Researcher: The target is cytochrome C2 from Alphaproteobacteria: MAIDRLDAGNKIFSLGVRYNGVVTTAGIVAEDLKADARGQATQILKTIDKVLSHFGTSKGRLLTASLWVSDIRHRAGVNEAWLEWVDQAALPTRATVEAKLADPAMLVEIQVSAAV

The starting binder is a nanobody, numbered sequentially along its chain: QVQLVETGGGLVQAGGSLRLSCATSGFIFELFALGWYRQAPGKERELVASIRRSGSTKYADSVKGRFTISRDNAKNTISLEMNSLKPDDTAVYYCNILNGFYGPAENWGQGTQVTVSS

Predicted starting complex, target first:
């Protein structure tokens, strides 16, 4: 089975990888870090849509989602964006944990996988 | 793989203008901020202009008011309009993805030489 990789523009990781009918994204963060947790999550989920679409799949085929929040109190705002975005007929497994992220202004980071 | 191809350089007299172009492939262009860098002999590569996904721009003080960066998401290109060129602008110009917190950009093109004569 060929491995298909979407370049992230660095030498550290891929933005997405497809193997054996599954796409996994990198951990995605928002570009506009001045937004609140809901706004950052909205940006992230739009980027995830584009990565999944590149590999010929969509949020209607999600398998897993991992969410890291800088403070667990941000979970409510992230859930607002998530509920607006997610396909209720195709809910993935999901874990949300608190963690320090790579930049103090990052409030949430999301990684998903999907079937192709 | 990320590919970046710079064109449009050349020899111009001081006070002249050039327009550089950067063709990109191998990544989802619209998801990234991009920039133009330059490197003069014996100096470090420096960022001279950048453009965010939103179209918002930033410029180094040395080029502000003279250079204009733009992006075309339909063609996956960025451009640098350079006006009122000075001998100090002589350098090889490169474009690249601006990706500071995901790590440094490591996929450089050949660049395009700009030489400004007095």

How does it sit?

Modeller: All the structures and binding effects here come from computation, not measurement. In CDR1, binder I28 rests on target L6 and H54, E30 forms a salt bridge with K50, L31 lies against helical T47 and K50, and F32 meets A8. In CDR2, R53 makes a salt bridge and a backbone hydrogen bond with target E31.

CDR3 follows a target loop: binder N99 hydrogen-bonds to the A8 backbone, Y102 touches F13, and E106 touches K11. Binder F101 also reaches target M106, and framework V2 hydrogen-bonds to target D7. Each round mutates the best binder so far, which is the reference.

Researcher: The first round is I97E, in CDR3. True or false: it is predicted to bind less tightly than the reference.

Modeller: True, far less tightly. I97 only grazes target G9, yet with glutamate the binder has no reliable pose. A charge may be hard to accommodate at the base of CDR3, with no positive partner in glycine.

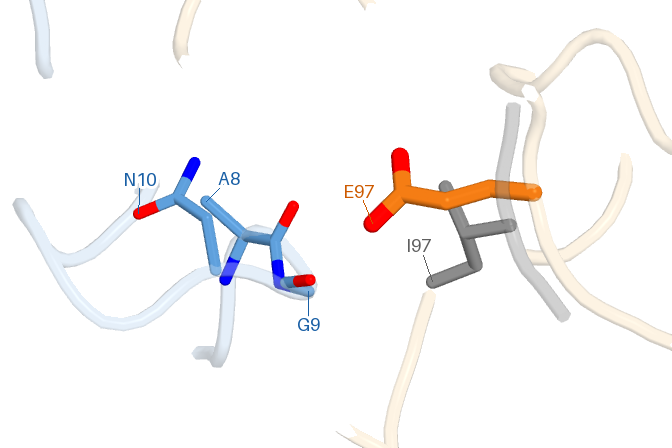
I97E near target A8, G9 and N10, with the old side chain gray, the new one orange and target residues blue. These views use one predicted model apiece and draw its polar contacts as dashes; a bond that most other predictions lack is treated as absent in the text.

Researcher: Do F32L and R53K together give better predicted affinity?

Modeller: No, far poorer, and the pose becomes uncertain. Leucine removes the ring that meets target A8. Lysine keeps the charge facing target E31 but lacks arginine's broad hydrogen-bonding group. Either change could be responsible.

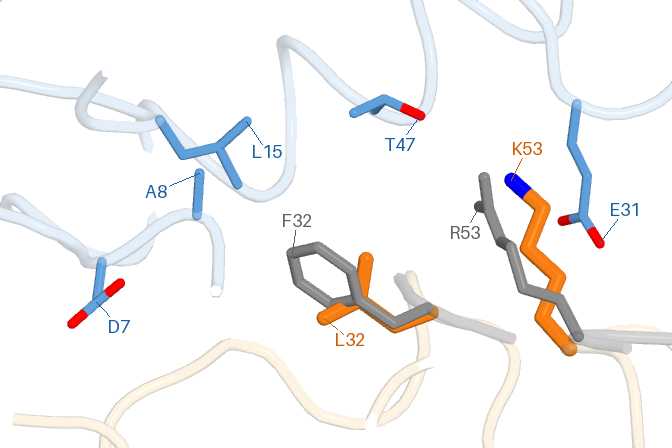
R53K and F32L, with target D7, A8, L15, E31 and T47.

Researcher: What's the modelled binding outcome of R53Y with A105T?

Modeller: A reduction. Tyrosine still leans on target E31, but the salt bridge and backbone hydrogen bond are gone. Binder T105 brushes target G9 just as alanine does, so the lost pairing is the likelier cause, though it isn't isolated.

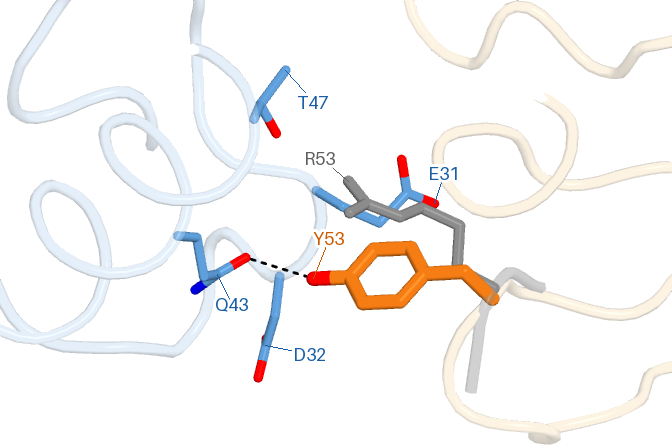
R53Y, with target E31, D32, Q43 and T47.

Researcher: Compare the I28R, Y102N variant with the reference. Which is expected to bind more tightly?

Modeller: The reference, by a wide margin; the variant finds no dependable placement. Arginine brings a charge where isoleucine nestles against target L6 and H54, and asparagine removes the ring against target F13. Both give up hydrophobic surface, and their effects can't be separated.

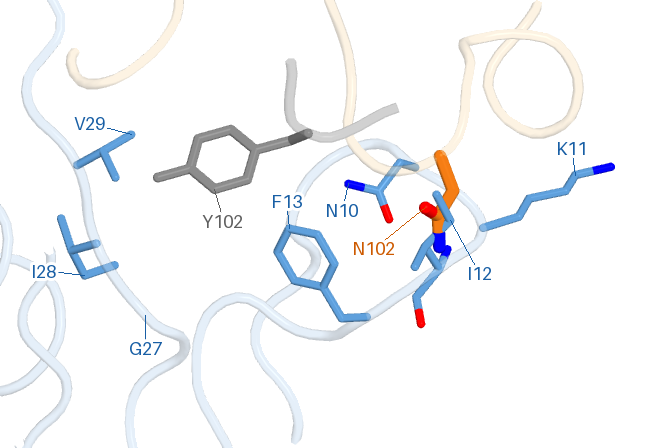
Y102N laid onto the reference pose, with target residues including N10, I12 and F13.

Researcher: True or false: A105P with E106A is predicted to bind less tightly than the reference.

Modeller: False; it is predicted to bind more tightly and becomes the reference. Binder E106 touches target K11 without a salt bridge. Alanine keeps that contact, adds N10, and forms a backbone-to-backbone hydrogen bond with G9. P105 still only skims G9, though proline may stiffen CDR3. Elsewhere, binder R52 gains a salt bridge with target E31, while V2 loses its bond to D7. The two mutations share the credit.

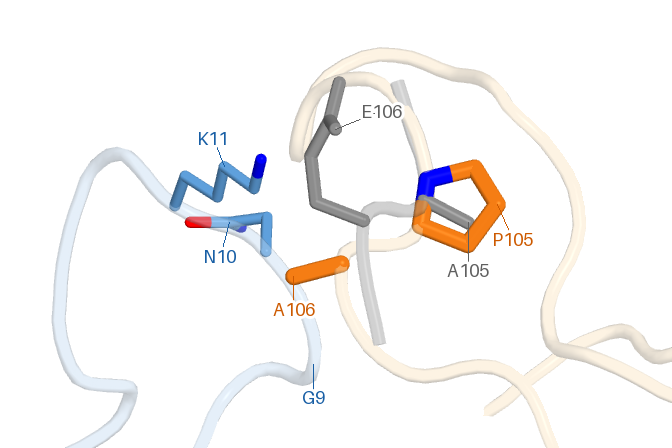
E106A and A105P, with target G9, N10 and K11.

Researcher: Does F32L with Y102W improve the computed affinity?

Modeller: No, it is about equal, so the reference stays. Binder L32 loses steady contact with the target. W102 spreads over target A8, F13 and L15 and makes a backbone hydrogen bond with N10, while binder P104 bonds to the K11 backbone. Gains and losses may cancel. F32L is evidently tolerable in this setting.

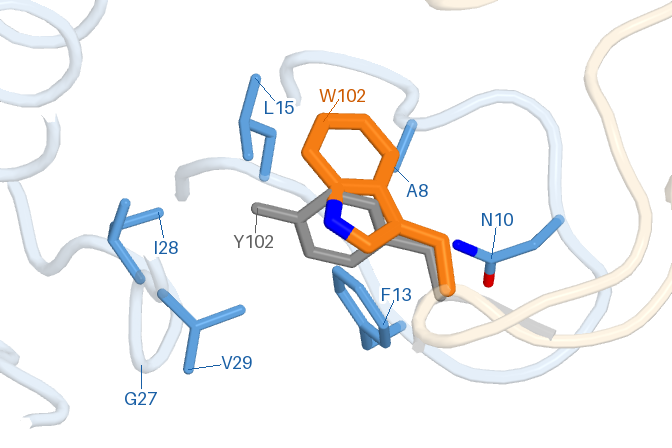
Y102W, with target residues including A8, N10, F13 and L15.

Researcher: What's the predicted outcome of Y102M with N107S?

Modeller: No meaningful shift, so neither is kept. Methionine trades target F13 for target M106, and binder position 107 has no steady contact either way. Binder P104 picks up target K11 and I12, and V2 regains its D7 bond, but I97 leaves G9 and A106 leaves K11. An aromatic ring at 102 seems dispensable.

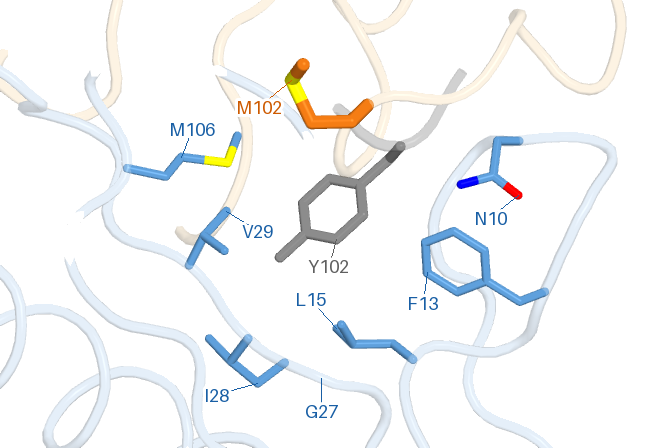
Y102M, with target residues including F13, L15 and M106.

Researcher: Which should bind more tightly in the model, the L31Q, R52A variant or the reference?

Modeller: The reference, by far. Glutamine puts a polar group where leucine lies against target T47 and K50, and alanine cannot make R52's salt bridge with target E31. With both sites altered, no convincing pose remains, and the blame can't be divided.

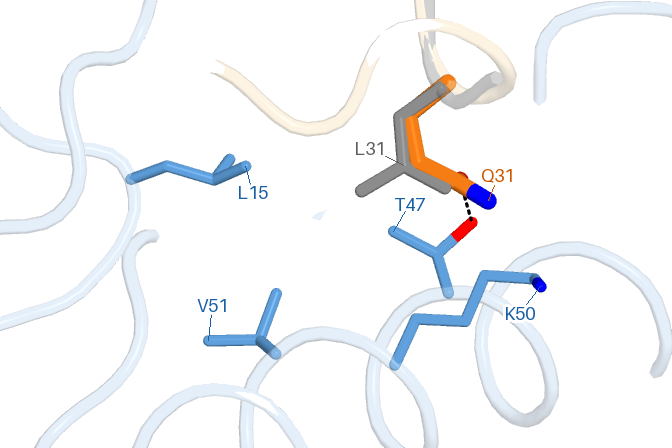
L31Q, with target L15, T47, K50 and V51.

Researcher: True or false: I97L with Y102S has weaker predicted binding than the reference.

Modeller: False; predicted binding is stronger, and both carry forward. Binder L97 only brushes target A8 and G9, where isoleucine sits against G9. S102 keeps target F13 and adds N10. Binder N99 gains a hydrogen bond to the G9 backbone, V2 recovers its D7 bond, and F101 reaches target D103, although R52's salt bridge and A106's contact with K11 go. The pair may let CDR3 settle more comfortably along the target loop.

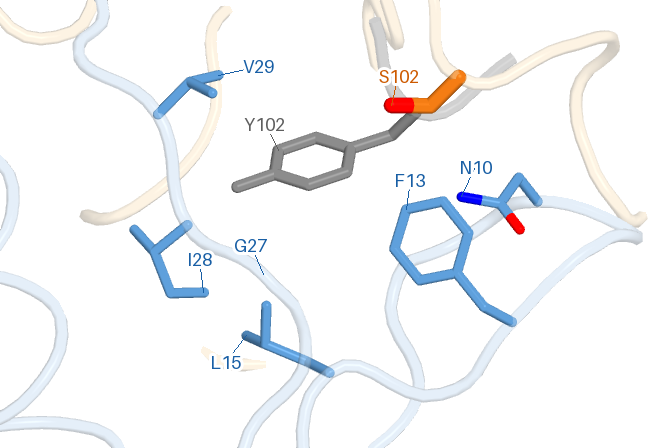
Y102S, with target residues including N10, F13 and L15.

Researcher: Does G26K, in CDR1, give better predicted affinity?

Modeller: No, much poorer, with no trustworthy pose. G26 hardly touches target D7, so contacts don't explain it. Glycine allows backbone angles that lysine disfavors, and CDR1 may depend on them.

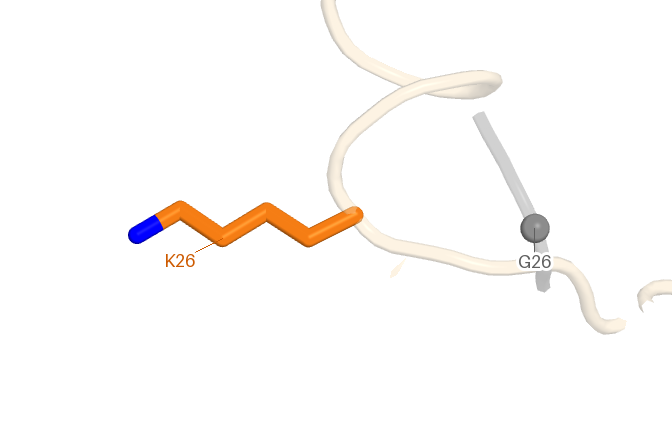
G26K laid onto the reference pose, with no target residue close enough to be drawn.

Researcher: What's the computed outcome of L31Y with P104K?

Modeller: A large reduction, and the placement is again uncertain. Tyrosine may be too bulky for leucine's spot on target T47 and K50. P104 lightly touches target G9, N10 and K11, and lysine there both loosens the backbone and brings a like charge near K11. Either could do the damage.

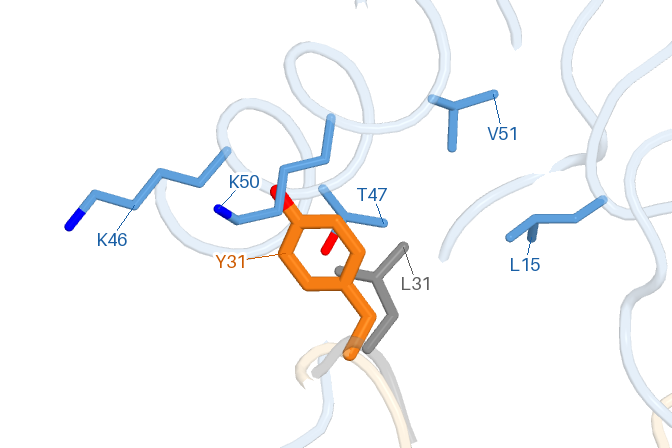
L31Y laid onto the reference pose, with target L15, K46, T47, K50 and V51.

Researcher: Compare S102Y plus A106T with the reference. Which has the tighter predicted binding?

Modeller: The reference does. Tyrosine adds target I12 to N10 and F13, but T106 touches K11 in place of N10 and lacks alanine's backbone bond to G9. Binder N99 loses its G9 bond too. R53 regains a salt bridge with target E31, which apparently doesn't compensate.

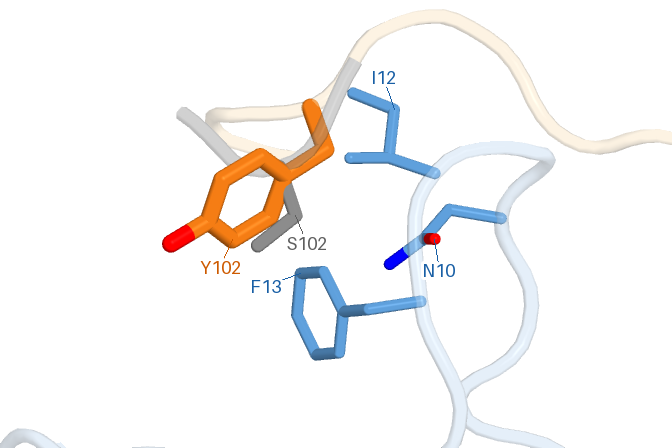
S102Y, with target N10, I12 and F13.

Researcher: True or false: S102G with A106T is expected to bind less tightly than the reference.

Modeller: True, less tightly. Binder G102 has no lasting contact, and T106 merely grazes target G9, N10 and K11. Both G9 hydrogen bonds vanish again, and binder F32 leaves target L15. Since the bonds go with either tyrosine or glycine at 102, suspicion falls on threonine.

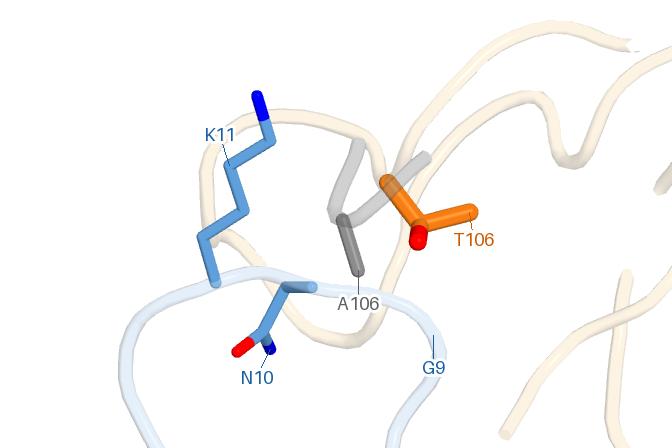
A106T, with target G9, N10 and K11.

Researcher: Does A106S alone give better modelled affinity?

Modeller: No, poorer. Serine only skims target G9, N10 and K11, and the same G9 bonds disappear, while binder F101 shifts toward target F13 and L15. This isolates position 106: even an added hydroxyl seems to disturb the close backbone pairing, which fits the threonine results too.

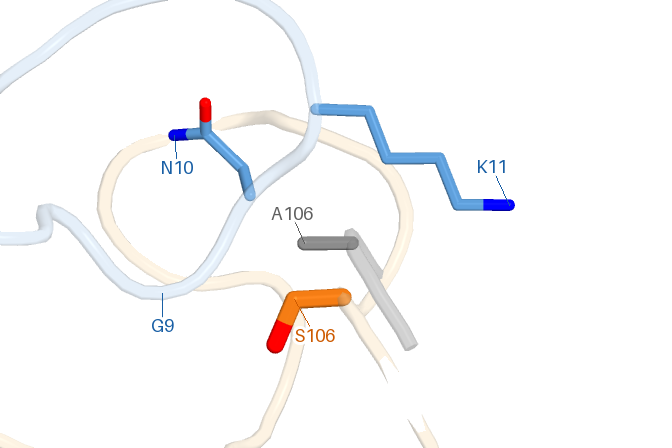
A106S, with target G9, N10 and K11.

Researcher: What's the predicted outcome of I28V with R52H?

Modeller: A steep reduction, without a credible pose. Valine has less reach toward target L6 and H54, and histidine is shorter than arginine and mostly uncharged beside target E31. Modest as they look, one or both may remove needed support.

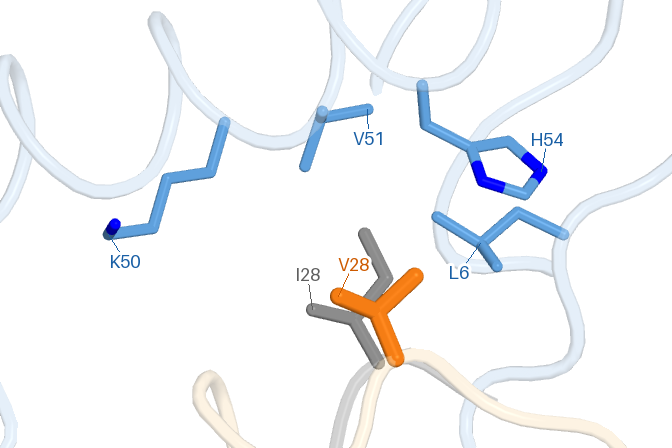
I28V, with target L6, K50, V51 and H54.

Researcher: Between G103I and the reference, which is computed to bind more tightly?

Modeller: The G103I variant, which becomes the reference. Glycine scarcely reaches target I12, whereas isoleucine rests on N10, I12 and F13, probably covering hydrophobic surface that was left unused. Binder N99 swaps its G9 bond for bonds to N10 and the A8 backbone. Binder F101 lets go of target D103 and M106, so those contacts seem expendable.

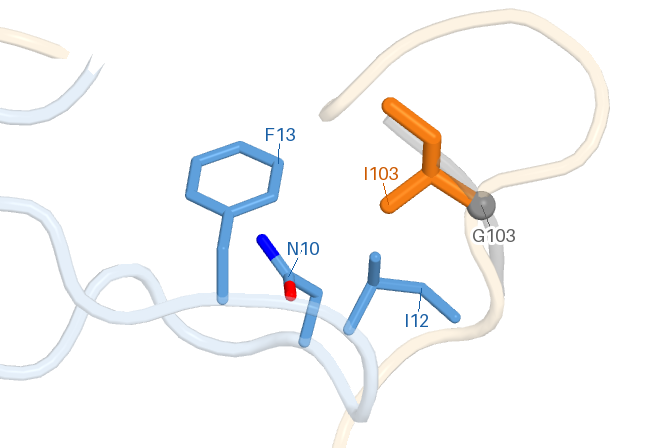
G103I, with target N10, I12 and F13.

Researcher: True or false: P105W is predicted to bind less tightly than the reference.

Modeller: True, much less tightly, and no pose is well supported. Proline makes only glancing contact with target G9, N10 and K11. Tryptophan may crowd the backbone pairing next door or remove useful rigidity.

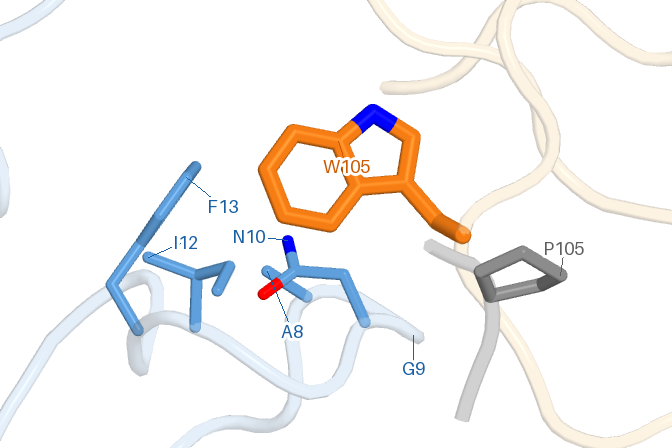
P105W laid onto the reference pose, with target A8, G9, N10, I12 and F13.

Researcher: Which design is best overall?

Modeller: The one carrying I97L, Y102S, G103I, A105P and E106A: QVQLVETGGGLVQAGGSLRLSCATSGFIFELFALGWYRQAPGKERELVASIRRSGSTKYADSVKGRFTISRDNAKNTISLEMNSLKPDDTAVYYCNLLNGFSIPPANWGQGTQVTVSS

Its predicted binding is far better than the starting design's, and its modelled interface is confident.

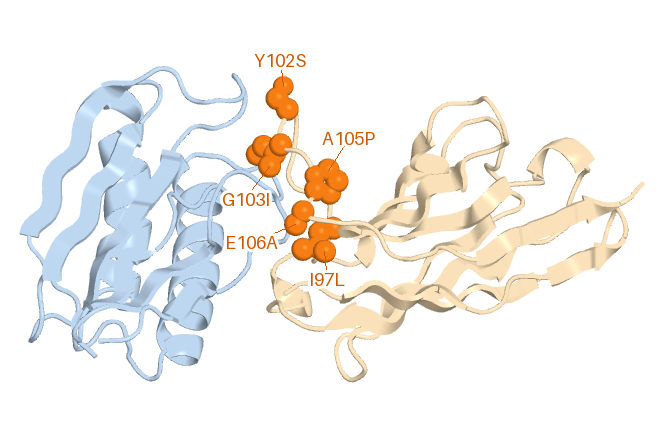
The final complex, with the target pale blue, the binder pale orange and the changed side chains as orange spheres.

Researcher: So what does this target want from a binder?

Modeller: The predictions favor a CDR3 that lies closely along the target loop from A8 to F13. Binder A106 and P104 pair backbone to backbone with target G9 and K11, N99 hydrogen-bonds to A8 and N10, and a hydrophobic I103 covers I12 and F13. They favor alanine at 106 over serine or threonine, a compact residue such as proline at 105 over tryptophan, and leucine or isoleucine at 97 over glutamate. Position 102 is more forgiving, with serine in the best design.

Outside CDR3, they favor keeping G26, aliphatic I28 on target L6 and H54, L31 on T47 and K50, E30 paired with K50, F32 on A8 and L15, and arginines at 52 and 53 beside target E31. That advice is less certain: E30 is never varied, and apart from G26, these positions change only in pairs. Above all, the predictions argue against adding charge or bulk simply because a position has little contact, as 26, 97 and 105 show.